A binder for this site on a bacterial DUF5069 domain-containing protein has to cover a small nonpolar patch set among charged side chains, many of them basic and many on loops. Every structure and binding outcome here comes from computational prediction, and none has been measured.

Target sequence: MTTTQAHPEAAANERWDGGVVDNEWKPRPRGWMVGDLEWVARMSDKARAQANGTIGEYIYPCPADKRCLEALELDPQAFKAIAVAAHGDDDLLHAVKSASPAIREGRHEFSTARK

Starting minibinder, 77 residues in three helices: QKLSKKERRRRVRKIARKKLKEILEEEREEYGLSDEEYLKLMQEETESLNAYLDRREVENASEKEIKEIVERFFEKQ

Initially, the binder's first helix meets target Ala113 and Arg114, while its second runs past target Ile59, Pro63, Arg67 and Glu70. Its third helix and terminal residue lie against the target's stretch from Glu57 to Pro63. Each step makes one or two swaps in the baseline, the best binder so far.

Step 1 makes Leu41→Ala and Glu44→Gln in the second helix, where Leu41 rests against target Arg67 and Glu44 grazes target Pro63 and Lys66. All told, the variant is predicted to bind far more weakly, and it is dropped. It has no reliable bound arrangement to inspect. Lost bulk at position 41 may matter, but the swaps cannot be separated.

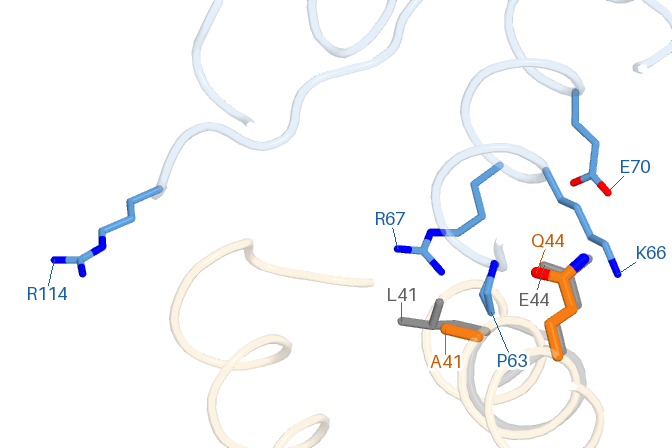
Leu41→Ala and Glu44→Gln, with old side chains gray, new ones orange, and target Pro63, Lys66, Arg67, Glu70 and Arg114 blue. These views use one predicted model apiece and draw its polar contacts as dashes; the description keeps to bonds found in a majority of the models.

Step 2 pairs Leu41→Arg, beside target Arg67, with Glu75→Asp in the third helix, where the Glu75 backbone hydrogen-bonds to target Arg30 and Arg42. The pair improves predicted binding and enters the baseline. Arg41 lies against target Arg67 despite their like charges, Asp75 keeps only the bond to target Arg42, and target Arg114 gains binder Tyr31 while losing other partners. These contacts do not explain the gain.

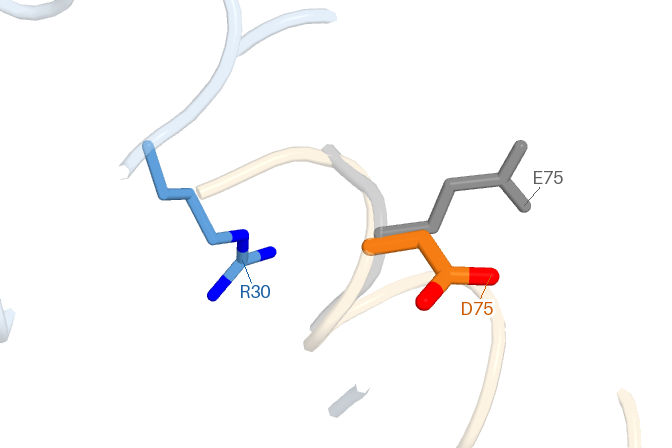
Glu75→Asp, shown with target Arg30.

Step 3 tries Gln77→Leu at the binder's end. Gln77 touches target Cys62 and Pro63 and hydrogen-bonds to the backbone of target Ala64. Per the model, the swap probably impairs recognition severely, so glutamine stays. Leucine retains a backbone bond to target Arg42 and contact with Cys62, but loses Pro63 and Ala64, and packing around target Ile59 thins. The glutamine amide likely holds this end in position.

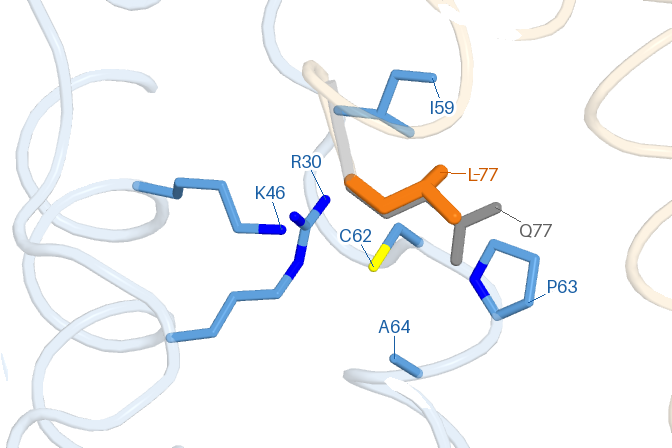
Gln77→Leu among target Ile59, Cys62, Pro63 and Ala64.

Step 4 combines Tyr31→Met in the first helix with Phe73→Ile in the third. Tyr31 leans on target Ala113 and Arg114, and Phe73 on target Ile59. Against the baseline, the pair sharply lowers computed affinity and is discarded. The model cannot place the binder with confidence. One or both rings may supply packing that these aliphatic side chains cannot.

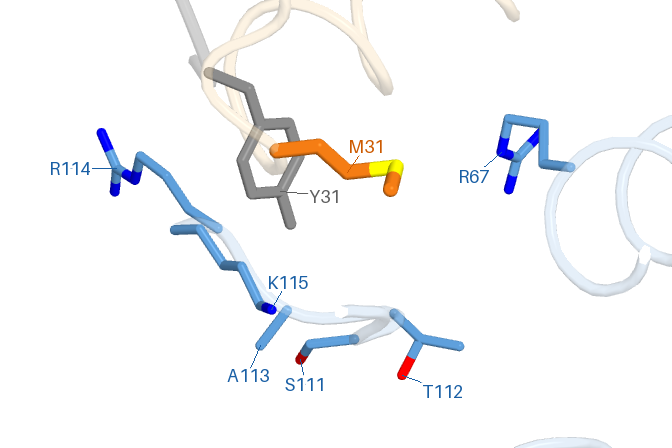
Tyr31→Met near target Ala113, Arg114 and Lys115.

Step 5 introduces Glu45→Leu in the second helix and Lys76→Ile in the third. Glu45 touches target Pro63 and forms a salt bridge with Arg67, while Lys76 pairs with target Glu24 and lies along Glu57, Tyr58 and Ile59. Overall, the variant is expected to bind much more weakly and is set aside. The new side chains preserve their local packing but cannot form salt bridges. Lost charge pairing is a plausible cause, even though binder Arg72 picks up target Glu24.

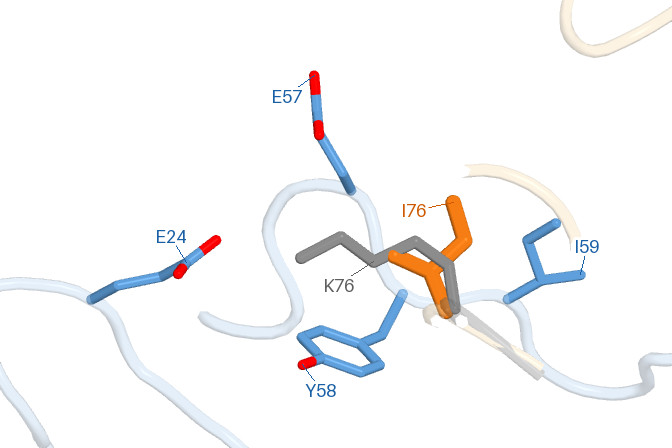
Lys76→Ile with target Glu24, Glu57, Tyr58 and Ile59.

Step 6 makes Lys40→Glu in the second helix and Arg72→Lys in the third. The old residues pair with target Glu70 and Glu57, respectively. The swaps weaken modelled binding and are not kept. Lys72 preserves its salt bridge, whereas Glu40 finds no lasting partner, so the charge reversal is the likelier cause.

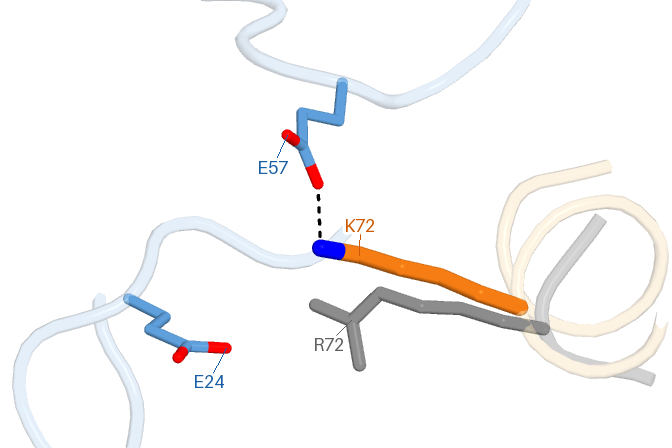
Arg72→Lys beside target Glu24 and Glu57.

Step 7 tries Glu45→Ile and Lys76→Asn, replacing the partners of target Arg67 and Glu24. According to the model, the pair probably does great harm to recognition, and the baseline stands. No dependable complex emerges. As in step 5, removing the charges may be responsible, though both replacements also tend to suit helices less well.

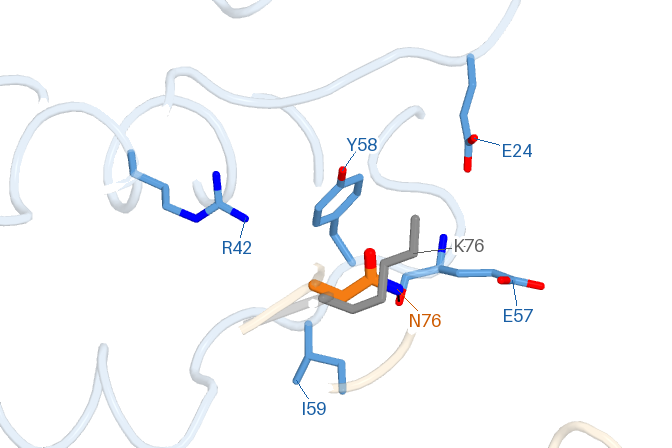
Lys76→Asn with target Glu24, Arg42, Glu57, Tyr58 and Ile59.

Step 8 makes Tyr31→Gly and Glu44→Lys. Tyr31 covers target Ala113 and Arg114, while Glu44 only brushes target Pro63 and Arg67. Predicted affinity falls far below the baseline, so neither swap survives. The binder's placement is uncertain. Glycine removes the ring and may loosen the helix, while lysine may be repelled by this basic part of the target.

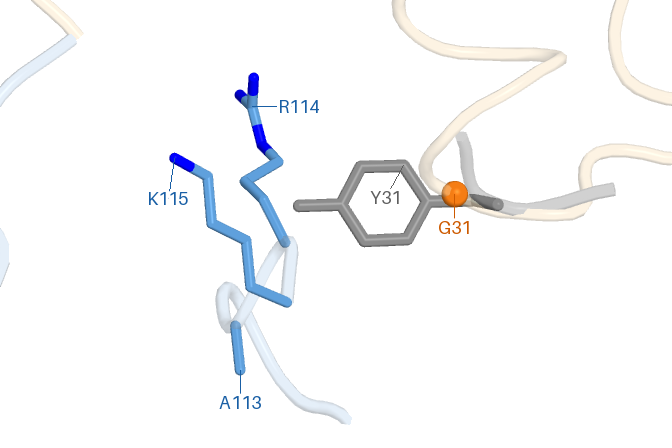
Tyr31→Gly, laid onto the earlier design's pose, with target Ala113, Arg114 and Lys115.

Step 9 couples Glu27→Leu in the first helix with Tyr52→Arg in the second. Glu27 pairs with target Arg114, and Tyr52 sits on target Ile59. All told, this variant is modelled as binding far more weakly and is dropped. Leu27 makes no stable contact. Arg52 still touches target Ile59 and adds a hydrogen bond to the Glu57 backbone, but binder Asp75 loses target Arg42. Either the missing salt bridge or the missing ring could be costly.

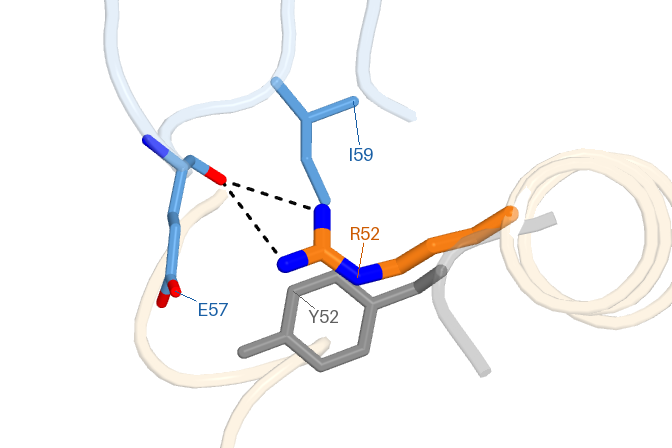
Tyr52→Arg beside target Glu57 and Ile59.

Step 10 combines Glu45→Arg with Gln77→Leu. Both old residues touch target Pro63, with Glu45 also engaging target Arg67 and Gln77 the backbone of target Ala64. The pair greatly weakens predicted binding and is rejected. Arg45 puts positive charge beside target Arg67, and Leu77 again loses the Ala64 bond. Since Gln77→Leu is very damaging alone, the arginine's share is unknown.

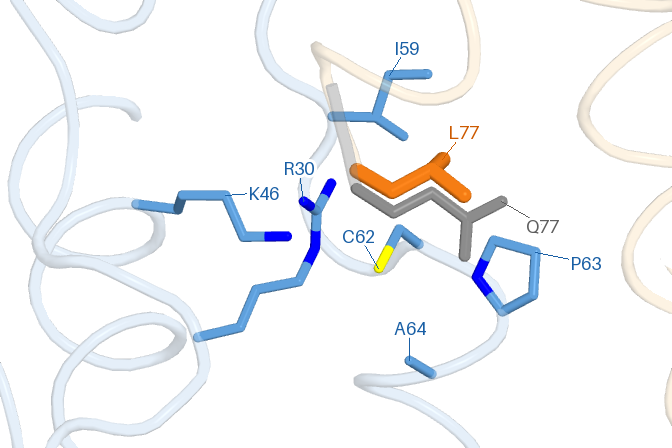
Gln77→Leu with target Arg30, Lys46, Cys62, Pro63 and Ala64.

Step 11 makes Glu27→Ser and Glu44→Ala, replacing a partner of target Arg114 and a residue that skims target Pro63 and Arg67. Per the model, the pair probably leaves recognition about the same, and the baseline is retained. Ser27 has no persistent contact, and Ala44 just reaches target Pro63. Both acids seem dispensable here, which shifts suspicion in step 9 toward Arg52, although Leu27 could carry its own cost.

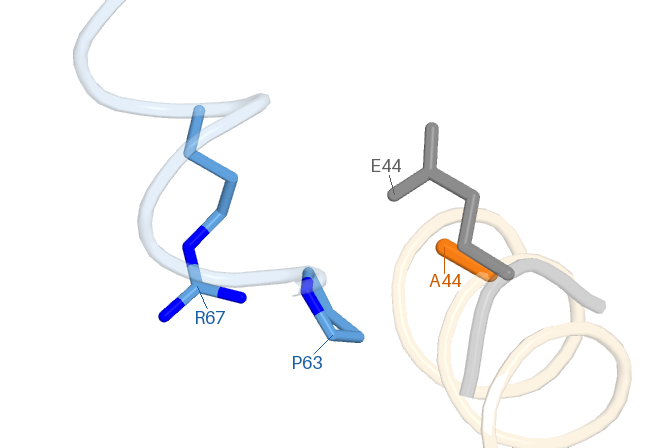
Glu44→Ala near target Pro63 and Arg67.

Step 12 brings Tyr52→Trp and Arg56→Ile to the second helix. Tyr52 contacts target Ile59, and Arg56 forms a salt bridge with target Glu57. Relative to the baseline, the pair raises computed affinity and is carried forward. Trp52 covers target Ile59 and hydrogen-bonds to the Glu57 backbone, while Ile56 rests against target Glu57. Binder Arg55 now bonds to the backbone of target Glu57 and Tyr58. Because Arg52 also reached that backbone in step 9, the benefit may come from combining hydrogen bonds with broader nonpolar packing, but neither swap is tested alone.

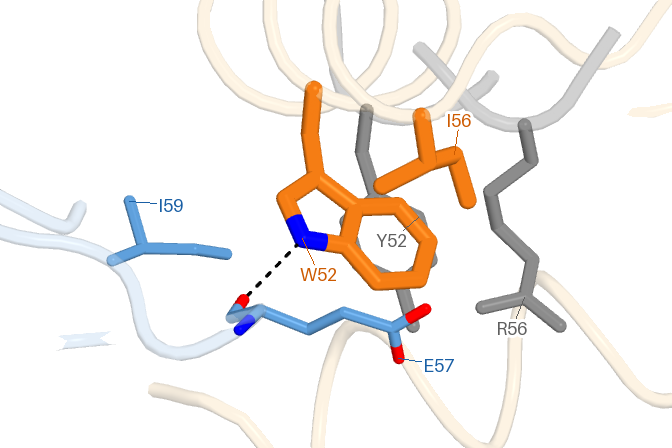
Tyr52→Trp and Arg56→Ile with target Glu57 and Ile59.

Step 13 tries Arg72→Tyr and Phe74→Trp in the third helix. Arg72 pairs with target Glu57, and the Phe74 backbone bonds to target Arg30. Taken together, the swaps give much weaker predicted binding and are discarded. The model settles on no trustworthy arrangement, so lost charge pairing and crowding by the rings remain guesses.

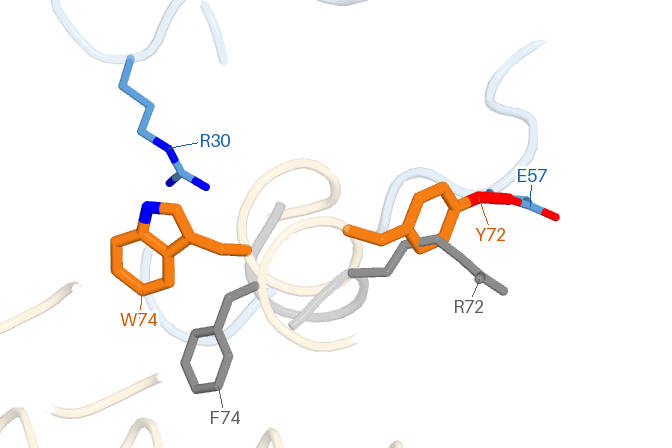
Arg72→Tyr and Phe74→Trp with target Arg30 and Glu57.

Step 14 makes Glu45→Asp, shortening the acid that touches target Pro63 and pairs with Arg67. The swap improves modelled binding and joins the baseline. Asp45 keeps target Pro63 but pairs with Arg114 instead. In the first helix, Glu26 gains a salt bridge to target Lys115, and Glu27 settles against target Arg114. The shorter side chain likely places its charge better for engaging this basic loop.

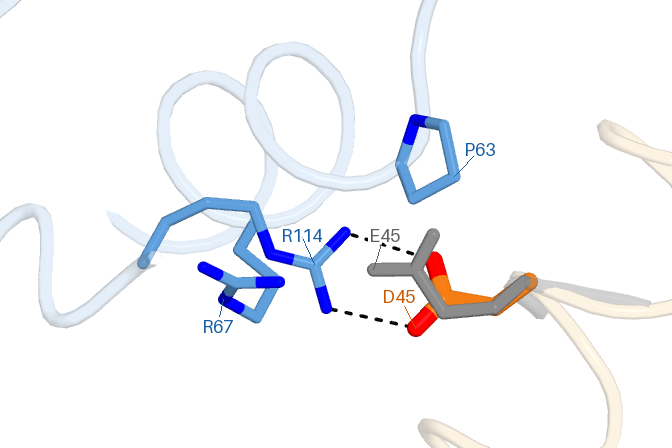
Glu45→Asp among target Pro63, Arg67 and Arg114.

Step 15 tests Lys40→Ser, at the residue paired with target Glu70. In the model, the swap probably impairs recognition, so lysine stays. Ser40 holds no consistent contact, and binder Glu26 also loses its salt bridge to target Lys115. Together with step 6, this suggests that a long, positive side chain at position 40 is useful.

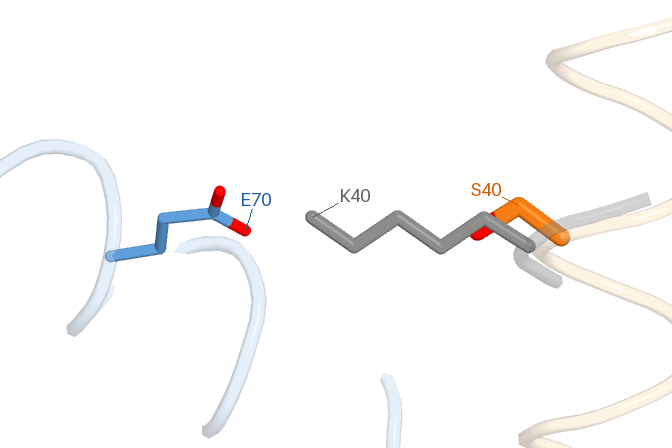
Lys40→Ser opposite target Glu70.

Step 16 substitutes neutral amides through Asp45→Asn and Lys76→Gln, where the old residues pair with target Arg114 and Glu24. Compared with the baseline, the swaps steeply lower expected affinity and are not adopted. Asn45 still touches target Pro63, and Gln76 keeps the backbone bond to target Ile59, but their salt bridges vanish and binder Glu26 and Glu27 lose contacts too. Polarity apparently cannot replace charge at one or both positions.

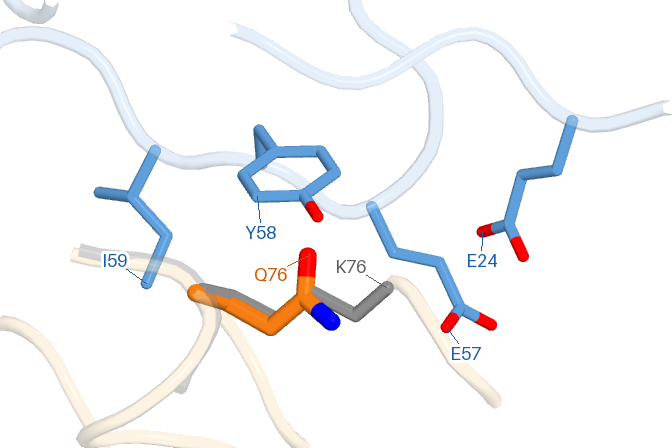
Lys76→Gln alongside target Glu24, Glu57, Tyr58 and Ile59.

The best design is the one from step 14, carrying Leu41→Arg, Glu45→Asp, Tyr52→Trp, Arg56→Ile and Glu75→Asp. It is predicted to bind far better than the starting design, through a confidently modelled interface.

Final sequence: QKLSKKERRRRVRKIARKKLKEILEEEREEYGLSDEEYLKRMQEDTESLNAWLDRIEVENASEKEIKEIVERFFDKQ

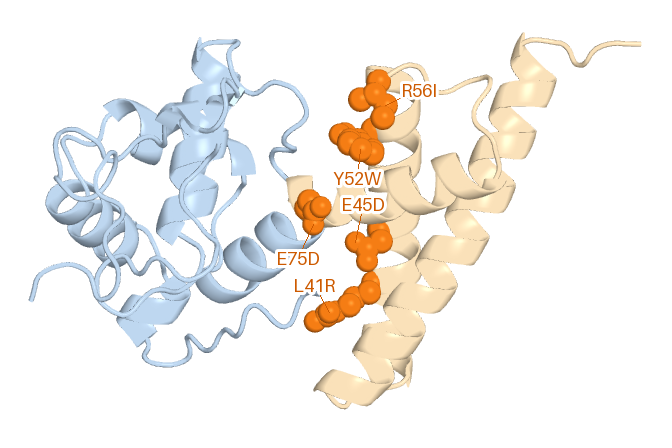
The whole final complex, with the target pale blue, the binder pale orange and side chains changed from the start as orange spheres.

The predictions favor a binder that covers target Ile59 and Pro63 and surrounds that patch with well-placed charges. Single swaps give the clearest guidance: aspartate at binder position 45 for target Arg114, lysine at 40 for target Glu70, and glutamine at 77 for the backbone of target Ala64.

Paired swaps, which are less conclusive, support binder Trp52 and Phe73 over target Ile59, binder Ile56 and Arg72 beside target Glu57, binder Tyr31 against target Ala113 and Arg114, and binder Lys76 reaching target Glu24. The binder's Arg41 and Asp75 are favored together for unclear reasons, while positions 27 and 44 tolerate small neutral residues, at least before Asp45 is introduced.

The predictions argue against leucine at 77, removing the positive charge at 40, and neutralizing 45 and 76 together. They also disfavor every tested variant that strips a ring from 31, 52 or 73, as well as tyrosine at 72 combined with tryptophan at 74.